Q: The target is the lysine N-acyltransferase MbtK from Pseudonocardia, with this sequence: MTVGRTGPALGLRPPLPRSTGAWTFRTAQPVTPDLDLVHAWMNDPDVARFWDQAWSREAWREELSAQLADGPAHPCIVERGGLPFAYLELYWSAQHAIAAHYPARDGDVGVHIALGDPAARGAGRGSALLRDTARGVCAVTPGCTRVFAEPDAGNRAARGAFGRAGFHELGEIELAHKRAALVVHTTDPAEVAALRREVVTHPR

The binder is a nanobody, and the starting design reads: QVQLVESGGGLVQPGRSLRLSCAASGYTIIHKAMAWYRQAPGKQRELVASITRTYYLKYADSVKGRFTISRDNGKNTVYLQMNSLKPEDTAVYYCNVLDDSYWGQGTQVTVSS

Predicted structure:
Amino acid sequence: MTVGRTGPALGLRPPLPRSTGAWTFRTAQPVTPDLDLVHAWMNDPDVARFWDQAWSREAWREELSAQLADGPAHPCIVERGGLPFAYLELYWSAQHAIAAHYPARDGDVGVHIALGDPAARGAGRGSALLRDTARGVCAVTPGCTRVFAEPDAGNRAARGAFGRAGFHELGEIELAHKRAALVVHTTDPAEVAALRREVVTHPR
Amino acid sequence: QVQLVESGGGLVQPGRSLRLSCAASGYTIIHKAMAWYRQAPGKQRELVASITRTYYLKYADSVKGRFTISRDNGKNTVYLQMNSLKPEDTAVYYCNVLDDSYWGQGTQVTVSS
């Protein structure tokens, strides 16, 4: 009898954080009202400038359906005080192109965020959401100690918000569609220096 | 006219590497999910790897850790880096646009000593 490997098998997509405090996290569904929220938010010029996903309603229905069927992403609507606030995608980083730029591990989670409320973009609530999301993901995801993001290198507001949320910049990387700042929130801040040394600008 | 052209196949010994390319013309892939499939003689065509327009990746269990899919939207091209090749990787490899029915002509990969 062979003793098997320890460590849990990862699910199709990262679990959502538990709803806590002001935040409610729920899976975005490819039907009204969620589909209409995502469609409207992604077509906001301030969001579209960096996401480049100002698609038709039908294209968004297809995208949300595909993510729910197959992973590795988990599309999420975040509510604050019962009102729609943000769209998140949580994803296994090892199944995203950023995995070629750092020593990725199974259980690493990435986050993409679009704030729906224009007023929230300058009010510090985006940073609060990012911090609470990173902490919540690590609390519910077996083996997860690190949450990553890759804001566009030219998106100073997003980079500032990640910094205020406790994410550390690891270096700029070249993705096929943008130059990005790779950032991490980790339960072990001592590893940040090692991660910075391991980041590669171009895929290995 | 839409065309997908695979290249980079060949005959190699086990343990070696190949890099496949799929160049698209008459069609812009920047907003499309792209995939590599393979078909060995007498077998069904199977998904090898896919990459979404938002860069989420999937791999067949038999190739995880050995193969890497990537895309270069500026060159309108998708790649498959195949490392540590095994005889069971022998197949014709096809590029495909998942949202549409467009297929390339295929490129032969043969792994034998």

How does it sit on the target?

A: The modelling finds no reliable placement for it. Every structure and outcome here is a computed prediction, and none has been checked by experiment. Residues are numbered sequentially along each chain, without an antibody numbering scheme. Each step makes one or more replacements in the nanobody and is compared with the reference, meaning the best design so far.

Q: The first step pairs p.Tyr55Val with p.Tyr56Arg in CDR2. Is predicted binding preserved?

A: No, it's predicted to fall. Two aromatic rings give way to a small branched side chain and a positive charge. Neither design settles on the target, so no contact explains the decline, and the starting design remains the reference.

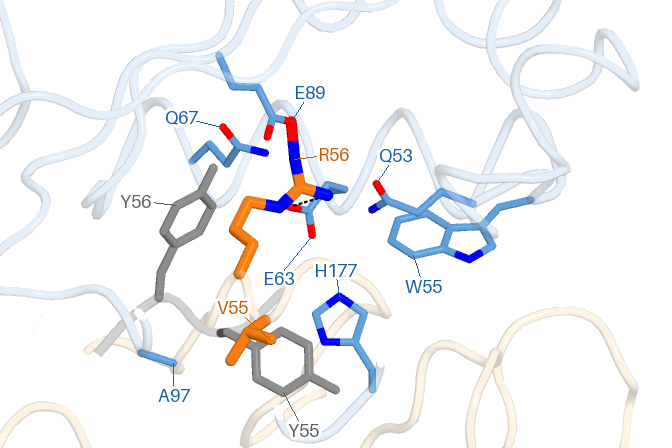
Binder replacements p.Tyr55Val and p.Tyr56Arg with target Trp55, Glu63, Glu89 and His177, showing old side chains in gray, new ones in orange and target residues in blue. In every panel, a dashed line is a polar contact in that particular model; the discussion ignores those that don't recur across predictions.

Q: Do p.Arg53Leu and p.Thr54Val, also in CDR2, compromise recognition of the target?

A: Yes, modelled recognition suffers. The pair removes a charge and a hydroxyl, making the loop greasier, but the nanobody's position stays uncertain. Neither replacement is kept.

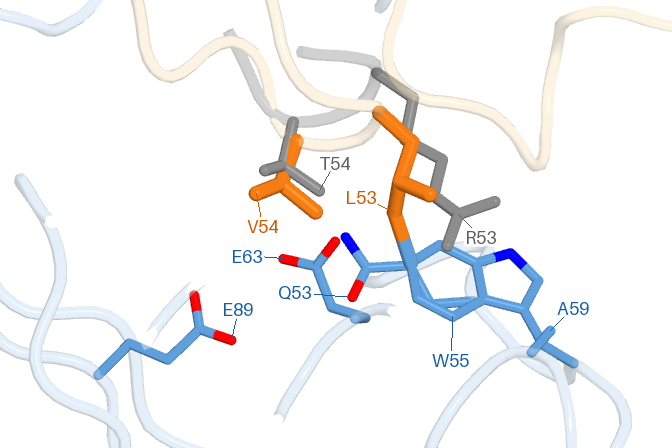
Binder replacements p.Arg53Leu and p.Thr54Val with target Gln53, Trp55 and Glu63.

Q: Rate p.Tyr56Phe with p.Leu57Glu: helps, hurts, or neutral?

A: Hurts, by prediction. Binder position 56 loses only its hydroxyl, while 57 trades a hydrophobic side chain for an acid. There is no dependable interface to inspect, and the two effects can't be separated. The pair is dropped.

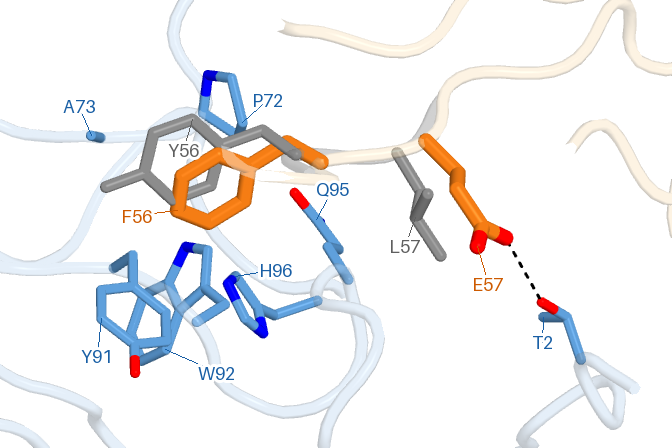
Binder replacements p.Tyr56Phe and p.Leu57Glu with target Pro72, Tyr91, Gln95 and His96.

Q: Say whether p.Tyr56Leu alone hurts or helps binding.

A: It's predicted to hurt, and the reference stands. Leucine is hydrophobic but lacks tyrosine's broad, flat face. The ring may matter here, though that is a tentative inference while the binding arrangement is unresolved.

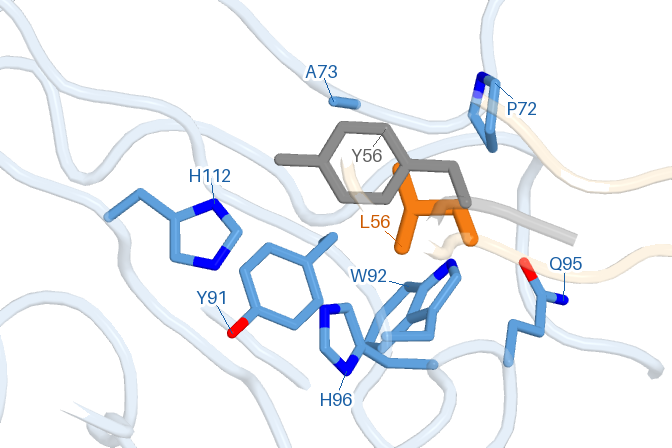
Binder replacement p.Tyr56Leu with target Pro72, Ala73, Tyr91 and His96.

Q: Is binding preserved in the p.Tyr55Thr variant?

A: Yes, it's essentially preserved in the model. Threonine keeps a hydroxyl on a much smaller side chain, and the nanobody still has no clear place on the target. With nothing gained, its Tyr55 stays.

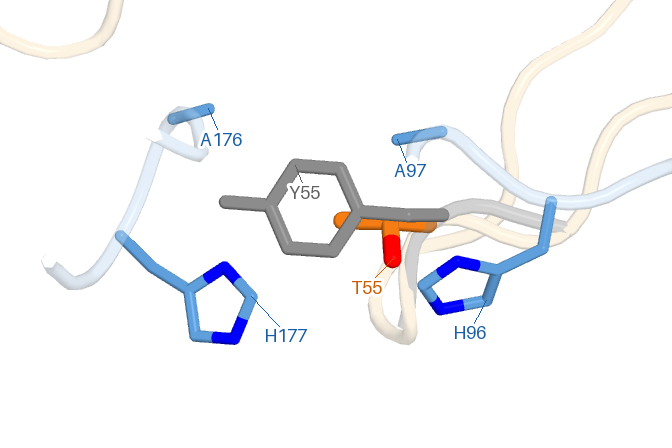
Binder replacement p.Tyr55Thr with target His96, Ala97, Ala176 and His177.

Q: Does combining p.Arg53Lys with p.Tyr56Leu compromise recognition?

A: Yes, predicted recognition is compromised. Lysine retains the positive charge at binder position 53, and the leucine is already unfavorable alone. The placement is again unreliable and the lysine's own effect unclear, so the reference is unchanged.

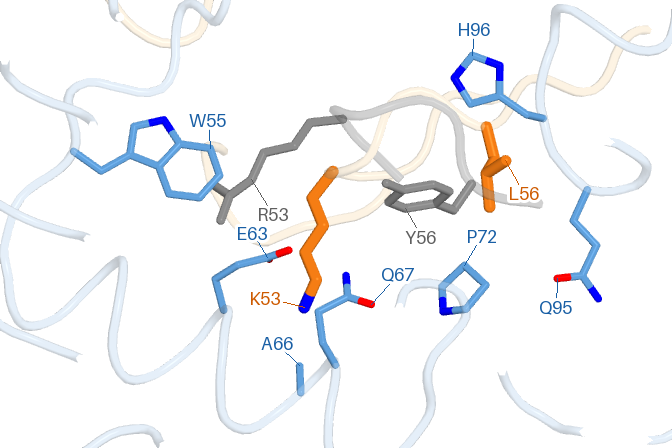
Binder replacements p.Arg53Lys and p.Tyr56Leu with target Trp55, Glu63, Pro72 and His96.

Q: How would you rate p.Arg53Tyr: helpful, harmful, or neutral?

A: Harmful in the model, so it's set aside. A neutral ring replaces a long, flexible, positive side chain. As with leucine there, the lost charge could matter, but no trustworthy contacts are available to show it.

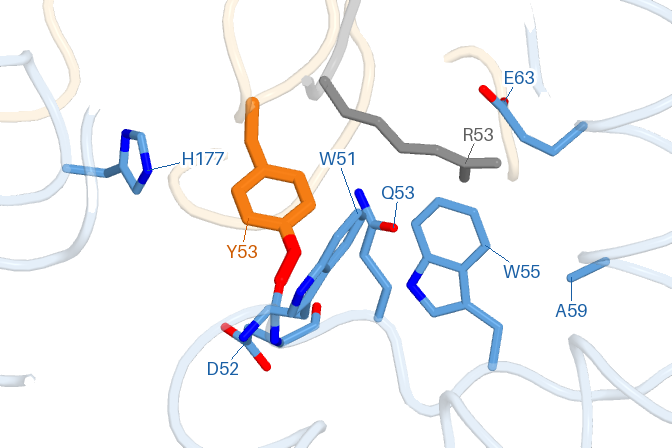
Binder replacement p.Arg53Tyr with target Asp52, Trp55 and Glu63.

Q: Say whether p.Ile30Lys in CDR1, together with p.Leu57Val in CDR2, hurts or helps.

A: The pair helps predicted binding and becomes the reference. The nanobody now takes up a well-defined position. Its Lys30 forms a salt bridge with Asp52 in a target loop, an interaction isoleucine cannot make. Its Val57 lies against target Gln95 and His96, with a hydrogen bond between its backbone and that of Gln95.

Valine's branched shape favors an extended backbone, which may suit that pairing. Because the replacements arrive together, neither can take the credit alone.

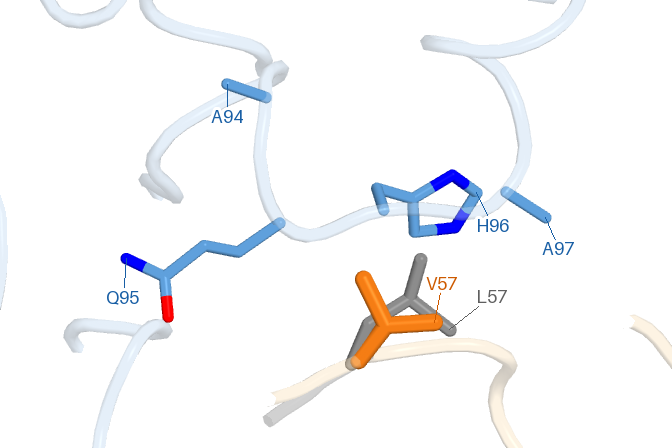
Binder replacement p.Leu57Val with target Ala94, Gln95, His96 and Ala97.

Q: On that reference, is binding preserved with p.Arg53Lys and p.Tyr56Phe?

A: Preserved and greatly improved, according to the prediction, and both carry forward. The binder's Arg53 rests on target Trp55 and forms a salt bridge with Glu63 in a helix; Lys53 keeps only the tryptophan contact. The binder's Tyr56 nestles among target Pro72, Ala73, Tyr91 and His96 and hydrogen-bonds to Glu89; Phe56 keeps the packing without that bond. Elsewhere, binder Val57 loses touch with target His96, and binder Lys58 loses a hydrogen bond to the target's Asp70 backbone.

A list of losses doesn't explain the gain. Perhaps this largely nonpolar site prefers a ring with no hydroxyl to bury, but neither replacement is isolated. Both also appear in unfavorable earlier pairs, so partners and background seem to matter.

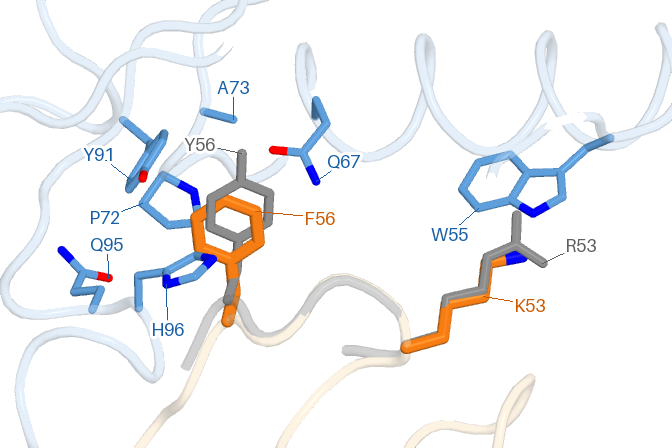
Binder replacements p.Arg53Lys and p.Tyr56Phe with target Trp55, Pro72, Ala73, Tyr91 and His96.

Q: Do p.Phe56Trp and p.Val57Thr compromise recognition?

A: Yes, severely in the model. In the reference, binder Phe56 fills the site by target Pro72 and Tyr91, while Val57 pairs with the backbone of target Gln95. The variant has no reliable placement at all. A bulkier ring next to a more polar residue may unsettle this stretch, and both are discarded.

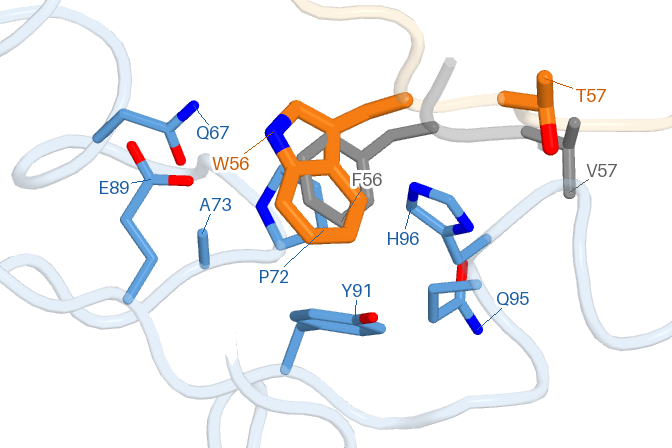
Binder replacements p.Phe56Trp and p.Val57Thr with target Pro72, Tyr91, Gln95 and His96.

Q: Rate p.Tyr55Leu: helps, hurts, or neutral?

A: Helps, by prediction, and it joins the reference. The binder's Tyr55 touches target His96, Ala176 and His177 and hydrogen-bonds to His177. Leu55 gives up His177, keeps His96 and Ala176, and adds packing against helical Ala97 and the strand residue Leu175. The backbone hydrogen bond to target Ala97 survives, and binder Val57 regains target His96.

This replacement is isolated, so the gain belongs to it. Leucine probably fits the nonpolar patch well enough to outweigh the lost hydrogen bond.

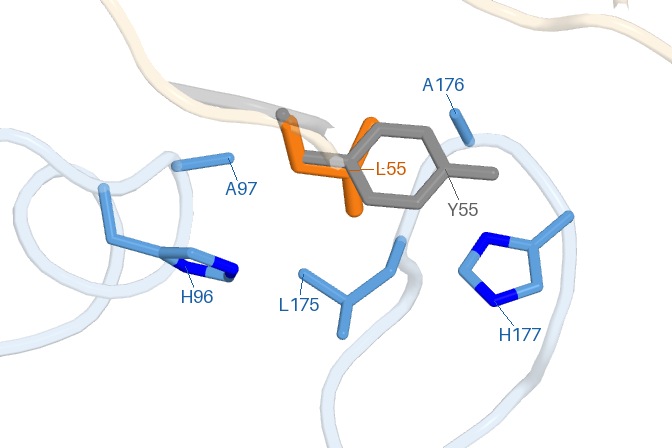
Binder replacement p.Tyr55Leu with target His96, Ala97, Leu175, Ala176 and His177.

Q: Say whether p.Phe56Trp on its own hurts or helps.

A: It hurts predicted binding, so phenylalanine stays. Tryptophan touches the same target residues, Pro72, Ala73, Tyr91 and His96, but the neighboring binder Leu55 loses its contact with target Ala176. The larger ring may nudge the loop out of its best fit while reaching nothing new.

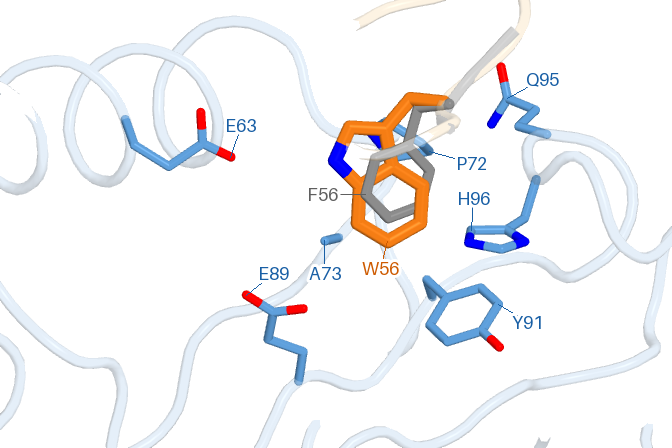
Binder replacement p.Phe56Trp with target Pro72, Ala73, Tyr91 and His96.

Q: Is binding preserved in the variant with p.Leu55Glu and p.Phe56Leu?

A: No, it's expected to drop sharply, and the pair is rejected. Binder Leu55 and Phe56 pack on either side of target His96 in the reference, whereas the variant's position can't be pinned down. A charge facing target Ala97 and Leu175 would probably be costly, as would losing the ring beside Tyr91, though their shares are unknown.

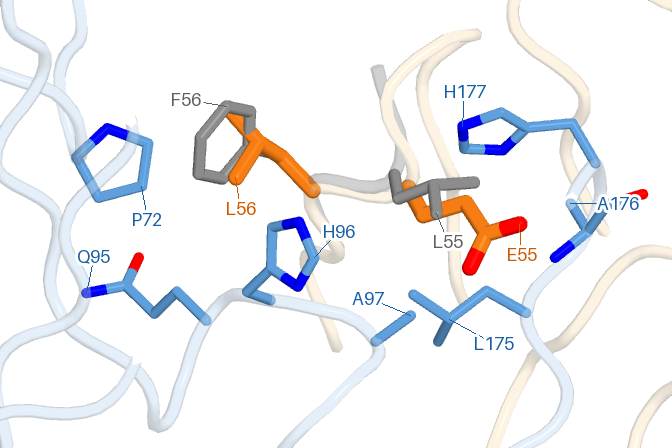
Binder replacements p.Leu55Glu and p.Phe56Leu, laid onto the earlier design's pose, with target Pro72, His96, Ala97 and Leu175.

Q: Does p.Phe56Trp with p.Val57Leu compromise recognition?

A: Yes, modelled recognition is much poorer, and the reference holds. Binder Trp56 keeps the phenylalanine's contacts and also reaches target His112. Leu57 keeps the valine's contacts, with further hydrogen bonding to target Gln95, and binder Lys58 gains a salt bridge with target Asp70. However, binder Leu55 and Asn73 lose their packing and backbone hydrogen bond, respectively, to target Ala176, and framework Gln81 comes away from target Arg204.

The extra bulk may buy local contacts at the expense of the wider fit. Since tryptophan alone does less damage, the leucine probably adds to the penalty.

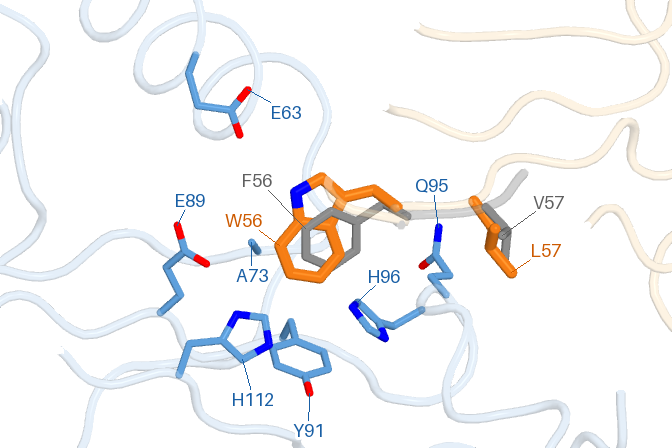
Binder replacements p.Phe56Trp and p.Val57Leu with target Tyr91, Gln95, His96 and His112.

Q: Rate p.Leu55Ser with p.Val57His: helpful, harmful, or neutral?

A: Very harmful in the prediction, so neither is kept. The binder's Leu55 and Val57 both pack against target His96 and make backbone hydrogen bonds on either side of it. With serine and histidine, no dependable arrangement emerges. Those backbone bonds remain chemically possible, which suggests they need well-fitting nonpolar side chains to support them.

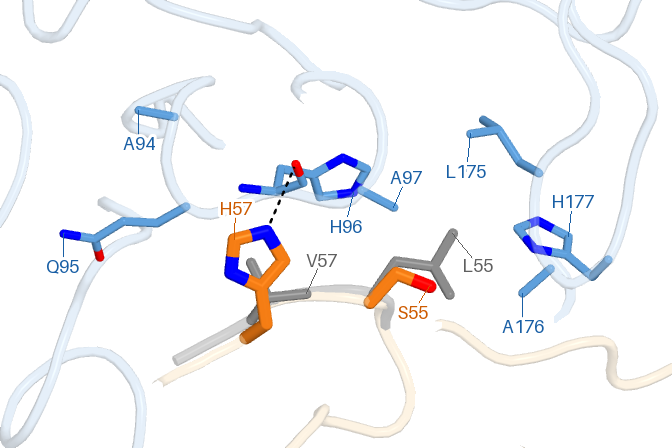
Binder replacements p.Leu55Ser and p.Val57His with target Gln95, His96, Ala97 and Leu175.

Q: Say whether p.Phe56Lys with p.Val57Arg hurts or helps.

A: It hurts predicted binding badly, and the reference stays. The nanobody moves to a different position, where neither new residue holds a lasting contact with the target. The packing around target Tyr91 and His96 is gone, along with the bond to Gln95. Long, charged side chains are probably too costly to bury there.

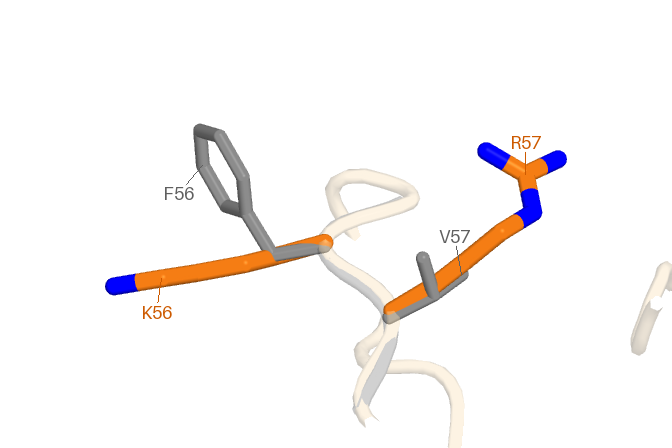
Binder replacements p.Phe56Lys and p.Val57Arg, with the old binder laid onto the new pose and no target residue close enough to draw.

Q: Is binding preserved with p.His31Gly in CDR1 and p.Leu98Pro in CDR3?

A: Preserved and improved in the model, making this the new reference. Neither position touches the target consistently before or after, so contacts don't explain the gain. Glycine frees the backbone and proline restricts it, so an effect on loop shape is possible, but it can't be assigned to either.

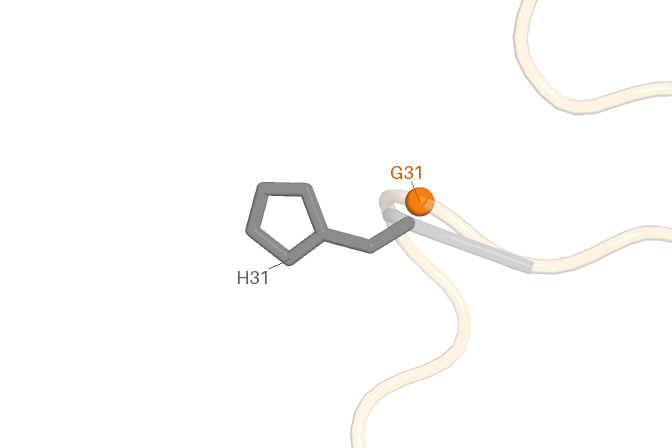
Binder replacement p.His31Gly, with no target residue close enough to draw.

Q: Which design comes out best overall?

A: That last reference, which is predicted to bind far better than the start and has a confidently modelled interface. It carries p.Ile30Lys, p.His31Gly, p.Arg53Lys, p.Tyr55Leu, p.Tyr56Phe, p.Leu57Val and p.Leu98Pro, and reads: QVQLVESGGGLVQPGRSLRLSCAASGYTIKGKAMAWYRQAPGKQRELVASITKTLFVKYADSVKGRFTISRDNGKNTVYLQMNSLKPEDTAVYYCNVPDDSYWGQGTQVTVSS

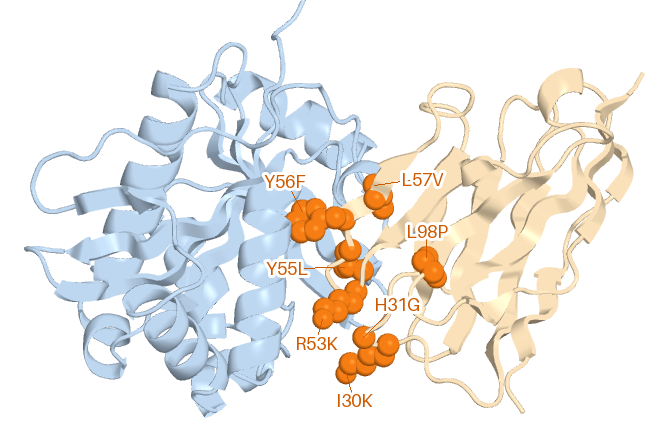
The whole final complex, with the target in pale blue, the binder in pale orange and side chains that differ from the start as orange spheres.

Q: What does this target want from a binder?

A: The predictions favor a compact, nonpolar CDR2 stretch running along target Gln95, His96 and Ala97, held by backbone hydrogen bonds from binder positions 55 and 57. They favor leucine at 55 against target Ala97, Leu175 and Ala176, and phenylalanine at 56 among target Pro72, Ala73, Tyr91 and His96. A small hydrophobic valine appears to suit 57, although it is never changed alone.

Around that core, binder Lys30 supplies a positive charge for target Asp52, while Lys53 and Thr54 rest on target Trp55. Framework Ser70, Arg71 and Gln81 meet target Pro203, Ala176 and Arg204 respectively, though no step tests them.

The predictions argue against enlarging the ring at binder position 56 or giving it up, and against extra bulk at 57. Charged or polar replacements across 55 to 57 also fare poorly once the interface has formed, with the caveat that all come in pairs. A snug fit in that stretch appears to matter more than an extra hydrogen bond or salt bridge.